Substitutions in a minibinder against a DUF642 domain-containing protein

The target was a DUF642 domain-containing protein from Verrucomicrobiae.

Target sequence: MKLLSLILSLGAVGLASSARAANIIDSIYGVGAGSFELPGHGAAQYETLASGDTDISGWIVDPTTIDWVKDSVWNASDGSYSIDLNGSPSGIGGIHTVIPTTAGTTYRVTFDIAAFNAPGSATDPKTMDVNAGGTSTSFSLAASHSYSVPFSLPLVVTWHSHFVEFTATGSSATIGFLSTVPGDGSAMLLDNVSVEAVPETSGALLAALGLLVPLMVRRRSV

Starting binder sequence: SSDDNGGVTEDDLIAMAETAIENMEVHFFLSGGNEEAFDEVLEEFLDGFDDIMDDDDLSNAEKKDALEDLIVDSALELIEKMIEIHSQ

In silico complex, binder last:
Amino acid sequence: MKLLSLILSLGAVGLASSARAANIIDSIYGVGAGSFELPGHGAAQYETLASGDTDISGWIVDPTTIDWVKDSVWNASDGSYSIDLNGSPSGIGGIHTVIPTTAGTTYRVTFDIAAFNAPGSATDPKTMDVNAGGTSTSFSLAASHSYSVPFSLPLVVTWHSHFVEFTATGSSATIGFLSTVPGDGSAMLLDNVSVEAVPETSGALLAALGLLVPLMVRRRSV
Amino acid sequence: SSDDNGGVTEDDLIAMAETAIENMEVHFFLSGGNEEAFDEVLEEFLDGFDDIMDDDDLSNAEKKDALEDLIVDSALELIEKMIEIHSQ
Repeated sequence: MKLLSLILSLGAVGLASSARAANIIDSIYGVGAGSFELPGHGAAQYETLASGDTDISGWIVDPTTIDWVKDSVWNASDGSYSIDLNGSPSGIGGIHTVIPTTAGTTYRVTFDIAAFNAPGSATDPKTMDVNAGGTSTSFSLAASHSYSVPFSLPLVVTWHSHFVEFTATGSSATIGFLSTVPGDGSAMLLDNVSVEAVPETSGALLAALGLLVPLMVRRRSV
Repeated sequence: SSDDNGGVTEDDLIAMAETAIENMEVHFFLSGGNEEAFDEVLEEFLDGFDDIMDDDDLSNAEKKDALEDLIVDSALELIEKMIEIHSQ
């Protein structure tokens, strides 16, 4: 086999290795579950959900409350719904899902966050904890909107994409989001959650290529 | 209705007030407001709205201008309530 043919074969494997799996949340709970679209709610604006609530398909609300908010209130980053992790009234809330995993596989959790202030709120930046497979990571974001008078809807918020990675230790993992902002009218917003297996780069293949190339060079230098 | 109403109907004024109440309610409660504080501002808004609608000396265009001012004043009062709530 010629070296060019081997490089083309490794190139094709490398391209396949960079492919991403579909969003695991949506695969398990339905298309749009990761973006909080399912099943939707009948309220014109938002619904306040208490701890233990399961109205959002695939998700369990954590203490104390969250708001499930339509794009008539503020722009979603994906679809027509988003989450205010600081639920009403003055809640400090969270939400989590459970996904199937393969032990030893690394997963990437991607999510979008936005933040806003209320009048009289003193806290900036806003903060949130992400739990991914038992590892907690803190995020912070400066508020991106200001109030105008008279009040109008929809508000416009600026969404920022982030990610964390974790290596699964079992057959399932919890993915959770918790506001750590004080209950002072501040808000940490969440949307567009995706969990994908990170394609493995073949370490054995890269090591074999590294060994093969030097060996071929030494044979030629005679 | 007459041309001195600027094409504004009573139904337009009612819809405008209803939209203003909805916008105030959403902003206030999503910002950590409470029902007692909102109800105080809402009562004052509704009293002001009734006074505007009952004023036979105003055309509907003039009532619209007065309602816009009332909406601004009620929004500013809600902002004061938010500041008070969050400074405690």

Every structure and outcome here was computed, and none was confirmed by experiment.

Step 1. V72I lengthened a side chain in the binder's helix 3, where Val72 lay against the target's Val149 and Pro150. Once it was made, the predicted interaction was about as strong as before. Ile72 touched only Val149, so the extra carbon apparently bought no useful packing. The starting design remained the baseline, the best design so far.

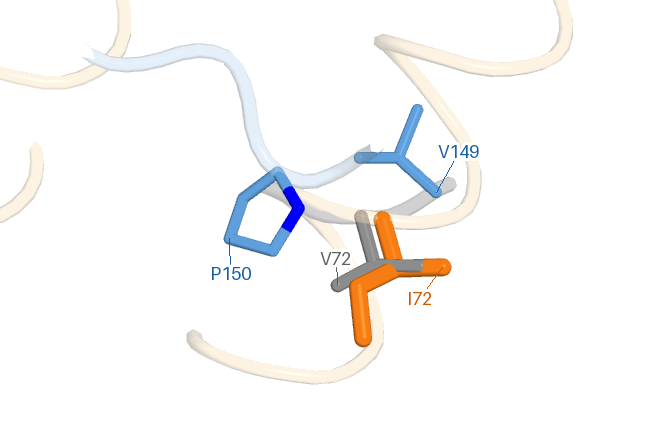
V72I beside the target's Val149 and Pro150, with the old side chain gray, the new one orange and target residues blue. In every panel, a dashed line is a polar contact in that particular model; only those that persist from model to model count as bonds in the text.

Step 2. N23W/I83H changed both contacting helices. Asn23, in helix 1, hydrogen-bonded to the backbone of the target's Phe151 and touched Phe151, Ser152 and Leu153, while Ile83, in helix 3, rested on the target's Pro119 and Gly120. The outcome was a large loss of predicted binding. The variant could not be placed reliably on the target. Trading a small polar amide for a bulky indole was a plausible cause, though His83 could also have contributed. Neither was kept.

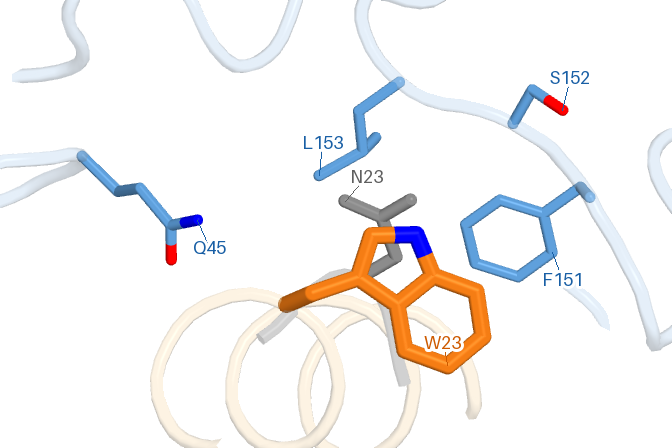
N23W with the target's Gln45, Phe151, Ser152 and Leu153.

Step 3. H27I replaced a helix 1 histidine that contacted the target's Tyr147, Phe151, Ser152, Leu153 and Leu155 and hydrogen-bonded to the Ser152 backbone. Computed binding was tighter. Ile27 packed against the target's Pro119, Phe151 and Leu153, and the binder's Ile71 reached the target's Pro150. A few contacts disappeared, including the hydrogen bond from the binder's Ser31 to the target's Tyr147. This greasy patch probably suited an aliphatic side chain better than a polar ring, even at the cost of hydrogen bonds. The variant became the baseline.

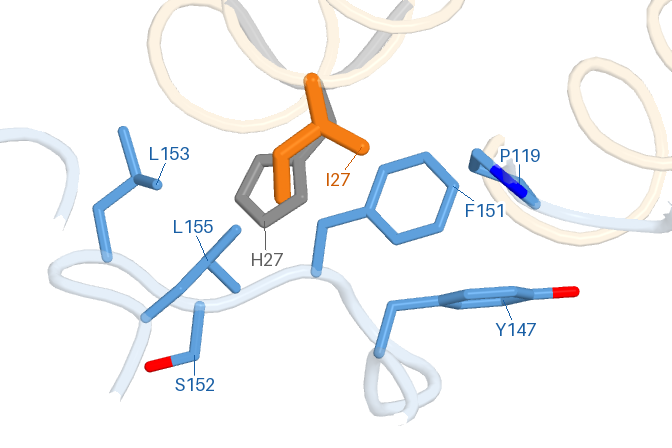
H27I among the target's Pro119, Tyr147, Phe151, Ser152, Leu153 and Leu155.

Step 4. V26K/I85R introduced two positive charges. Val26, in helix 1, sat on the target's Val73 and Leu153, whereas Ile85, in helix 3, had no lasting contact with the target. In this variant, predicted recognition was much poorer, and no dependable binding arrangement emerged. A charge pressed against two hydrophobic residues was the likelier problem, although the pair could not be separated. The baseline stayed.

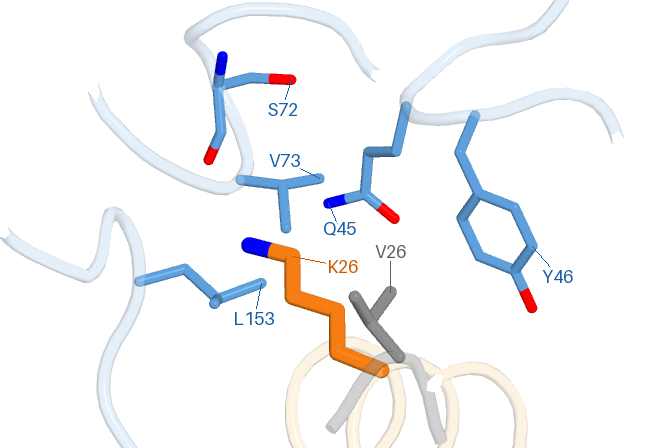
V26K overlaid on the baseline's pose, near the target's Gln45, Tyr46, Val73 and Leu153.

Step 5. V26T/H86V swapped the same valine along with His86, near the end of helix 3, which touched the target's Asp184 and Gly185 and hydrogen-bonded to the Asp184 backbone. With both in place, the modelled interaction was essentially preserved. Thr26 kept the valine's contacts, added the target's Gln45 and Tyr46, and hydrogen-bonded to Gln45, while Val86 lost steady contact. A gain may have offset a loss, or both changes may have mattered little. Neither was carried forward.

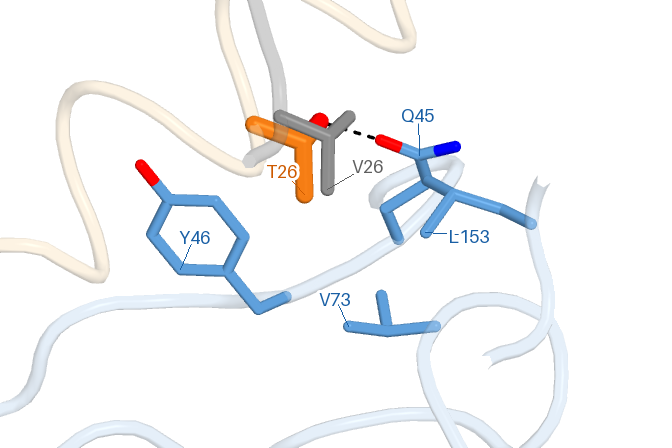
V26T with the target's Gln45, Tyr46, Val73 and Leu153.

Step 6. F29W enlarged a helix 1 residue whose only contact was a hydrogen bond from its backbone to the target's Ser88. The result was a loss of predicted binding. Trp29 retained that bond and also touched the target's Pro89, so the contacts did not explain the decline. Phe29 stayed.

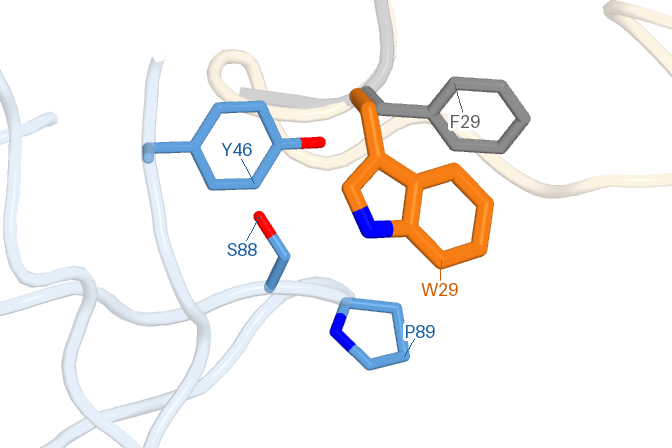
F29W near the target's Tyr46, Ser88 and Pro89.

Step 7. V72Y put an aromatic ring in place of Val72, which in this baseline touched only the target's Pro150. Binding was computed to be about the same. Tyr72 lay against the target's Val149 instead. Together with step 1, this suggested a tolerant position at the rim of the interface. Valine was retained.

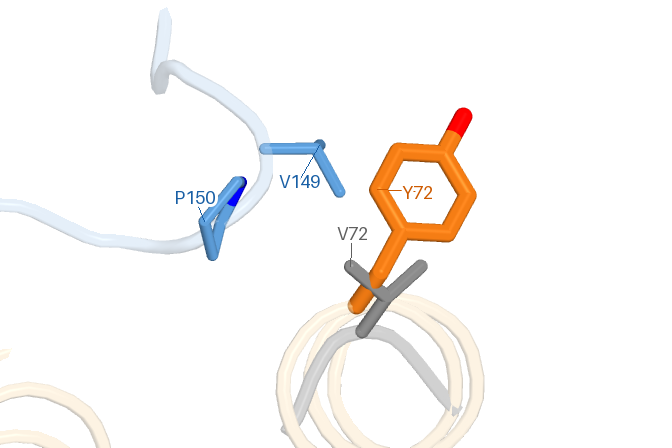
V72Y beside the target's Val149 and Pro150.

Step 8. S31E placed an acid in helix 1, where Ser31 touched the target's Ala118. Modelled recognition of the target was poorer. Glu31 kept that contact and both packed against and hydrogen-bonded to the target's Tyr147, and the binder's His86 gained a hydrogen bond to the target's Pro119 backbone. Partly burying a carboxylate among nonpolar groups may have cost more than those bonds repaid. The substitution was dropped.

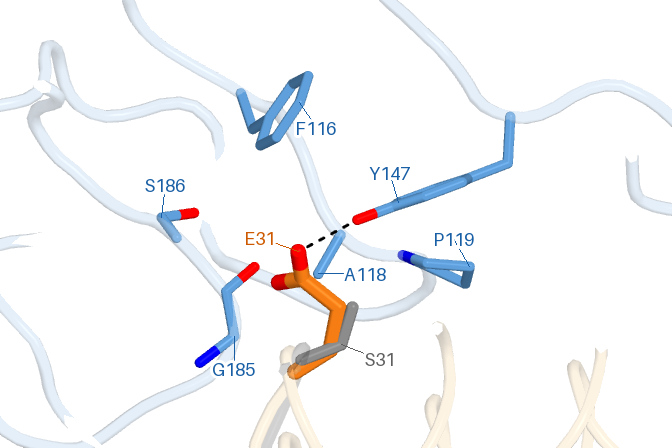
S31E with the target's Phe116, Ala118, Pro119 and Tyr147.

Step 9. A75Y/I85Y added two tyrosines to helix 3. Ala75 lay against the target's Phe151, and Ile85 made no consistent contact. Once they were introduced, the predicted interaction was severely undermined, and the binder had no trustworthy placement. A large ring may not have fitted between position 75 and the target's Phe151, but an effect of Tyr85 could not be excluded. The baseline was unchanged.

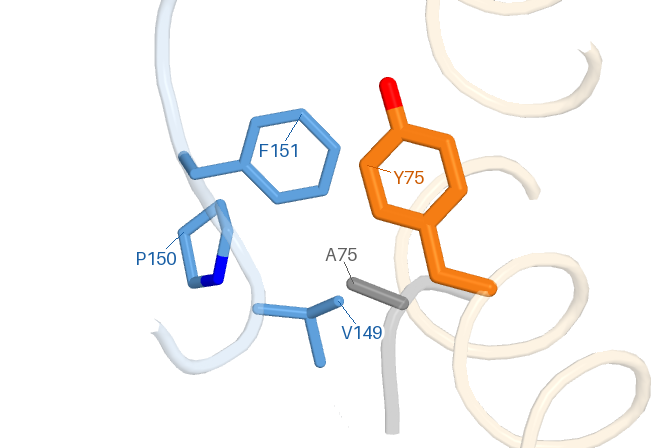
A75Y near the target's Val149, Pro150 and Phe151.

Step 10. H86F exchanged the histidine that touched the target's Asp184 and Gly185 and hydrogen-bonded to the Asp184 backbone. The outcome was a large drop in expected binding, with no reliable model of the complex. Losing the hydrogen bond seemed an insufficient explanation, since Val86 had also lacked it in step 5. A bulky nonpolar ring may have fitted poorly against this polar loop. His86 stayed.

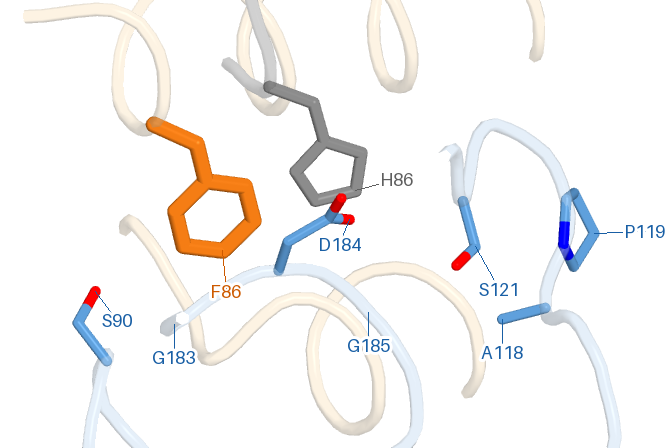
H86F near the target's Pro119, Ser121, Asp184 and Gly185.

Step 11. V26I/A75D altered Val26, which sat on the target's Val73 and Leu153, and Ala75, which sat on its Phe151. The computed result was tighter binding. Ile26 kept its neighbours and reached the target's Gln45, while Asp75 touched the target's Val149 and Phe151 and hydrogen-bonded to the Phe151 backbone. The binder's Ser31 regained its bond to the target's Tyr147, though binder residues 22, 24 and 31 each lost some packing. Fuller packing at 26, a short polar anchor at 75, or both could have accounted for the gain. Both entered the baseline.

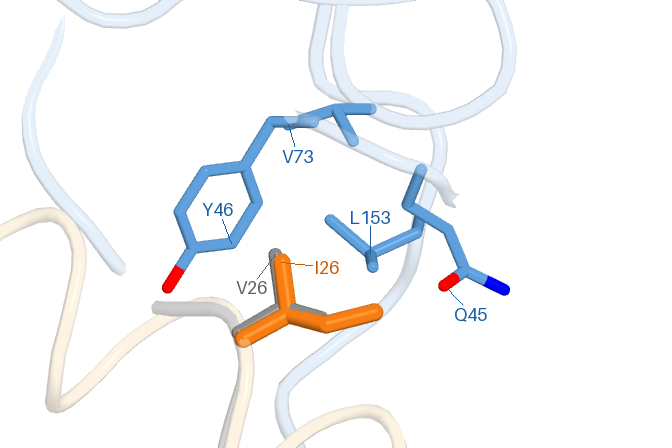
V26I with the target's Gln45, Tyr46, Val73 and Leu153.

Step 12. E22N/N23W changed two neighbours in helix 1. Glu22 hydrogen-bonded to the target's Gln45, and Asn23 bonded to the target's Phe151 backbone while touching Phe151 and Leu153. Predicted recognition was far poorer, and the binder's position became uncertain. Trp23 was shared with step 2, which made it the main suspect, although it was never tried alone. Both were discarded.

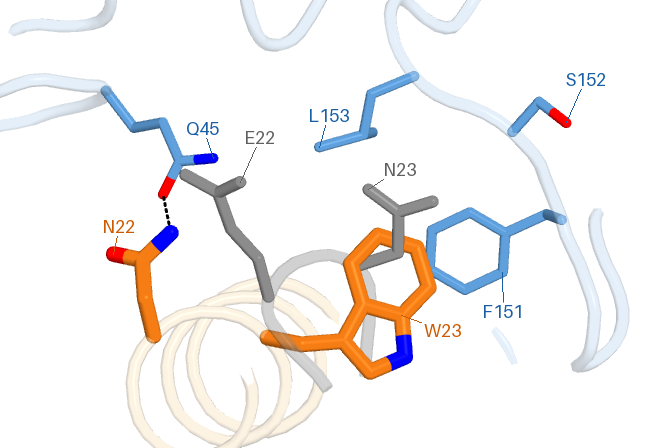
N23W and E22N near the target's Gln45, Phe151, Ser152 and Leu153.

Step 13. I27K replaced the isoleucine then nestled against the target's Tyr147, Phe151 and Leu153. Once it was made, the modelled interaction was greatly weakened. Lys27 still touched Phe151 and Leu153, but the binder shifted. Its Asn23 left the target's Phe151 for Gln45, and its Phe29 lost the backbone bond to the target's Ser88. As step 3 had suggested, this patch seemed to prefer a nonpolar partner. Ile27 stayed.

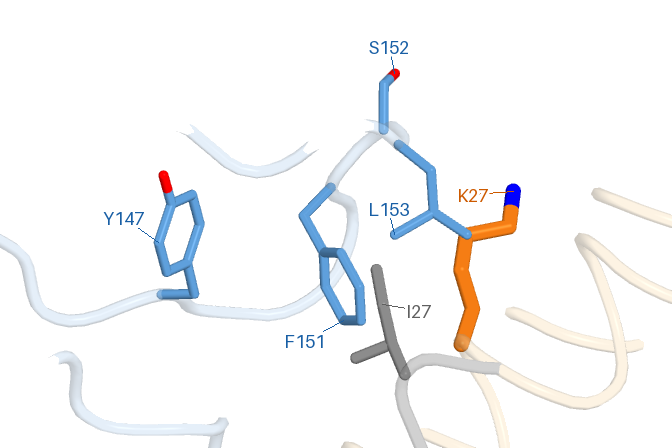
I27K with the target's Tyr147, Phe151, Ser152 and Leu153.

Step 14. S31M/I83E changed Ser31, which hydrogen-bonded to the target's Tyr147, and Ile83, which rested on the target's Pro119 and Gly120. The outcome was a gain in predicted binding. Met31 packed against the target's Phe116, Ala118 and Tyr147, while Glu83 kept the isoleucine's contacts. The target's Tyr147 now met the binder's Ile79 instead of Ile27, and the binder's Asp75 left the target's Val149. Flexible, uncharged methionine filling an aromatic-lined spot was a plausible explanation, though its effect was not isolated. The pair joined the baseline.

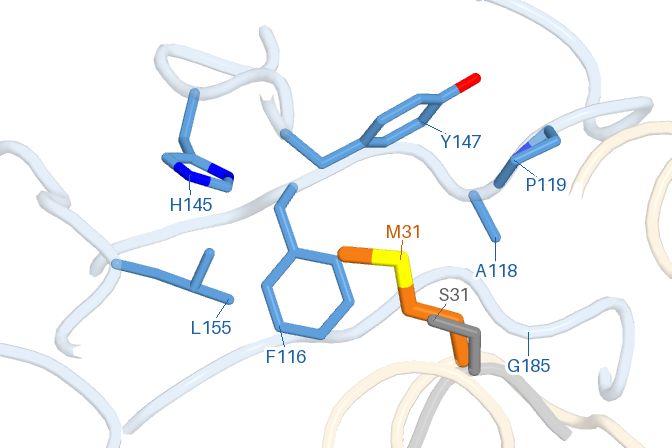
S31M among the target's Phe116, Ala118, Pro119 and Tyr147.

Step 15. M31K/L78Y replaced that methionine, packed on the target's Phe116, Ala118 and Tyr147, and helix 3's Leu78, which touched the target's Phe151. Computed binding was much weaker. Lys31 left the aromatic residues, forming a salt bridge with the target's Asp84 and hydrogen bonds to the backbone of its Asn86 and Ser186. Tyr78 still touched the target's Phe151, and the binder's Glu22 lost its bond to the target's Gln45. The new polar contacts may not have repaid burying a charge, or tyrosine may have been too bulky. Neither was kept.

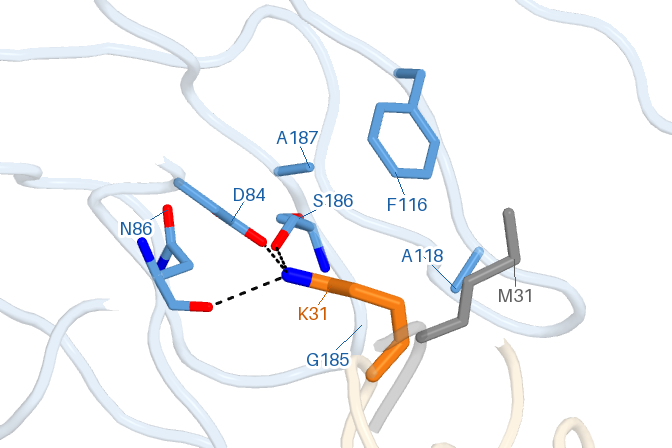
M31K with the target's Asp84, Asn86, Phe116, Ala118 and Ser186.

The best design came from step 14 and carried V26I/H27I/S31M/A75D/I83E. It was predicted to bind far better than the start, with a confidently modelled interface.

Final binder sequence: SSDDNGGVTEDDLIAMAETAIENMEIIFFLMGGNEEAFDEVLEEFLDGFDDIMDDDDLSNAEKKDALEDLIVDSDLELIEKMEEIHSQ

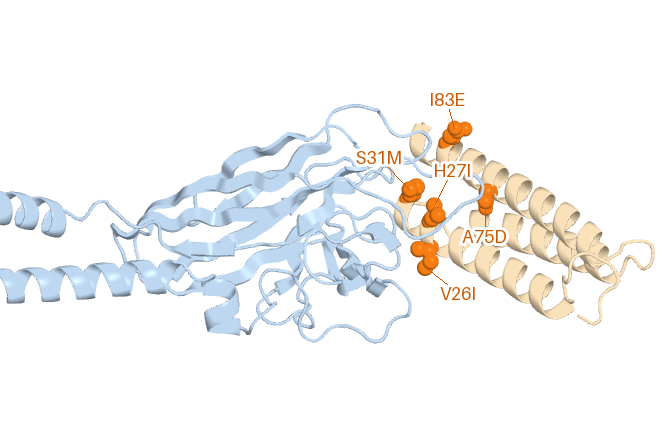
The final complex, with the target pale blue, the binder pale orange and side chains that differ from the start shown as orange spheres.

Overall, the predictions favored a binder that surrounded the target's Phe151, as Asn23, Ile27, Asp75, Leu78 and Ile79 did. They favored an aliphatic residue at binder position 27, the one gain isolated by a single substitution, and short polar side chains at 23 and 75 to hydrogen-bond with the target's Phe151 backbone. The favored design also had a branched, uncharged residue at 26 against the target's Val73 and Leu153, and methionine at 31 against its Phe116 and Tyr147. Its other contacts included Glu22 with the target's Gln45, Leu30 with the target's Tyr46 and Trp74, and His86 with the target's Pro119 and Asp184 backbone. Binder position 72 was permissive, and 83 accepted an acid.

The predictions argued against lysine at binder position 27, glutamate at 31, tryptophan at 29 and phenylalanine at 86. On evidence from paired substitutions only, they also disfavored lysine at 26 or 31 and large rings at 23, 75 or 78. Extra hydrogen bonds or a salt bridge were no guarantee of stronger predicted binding.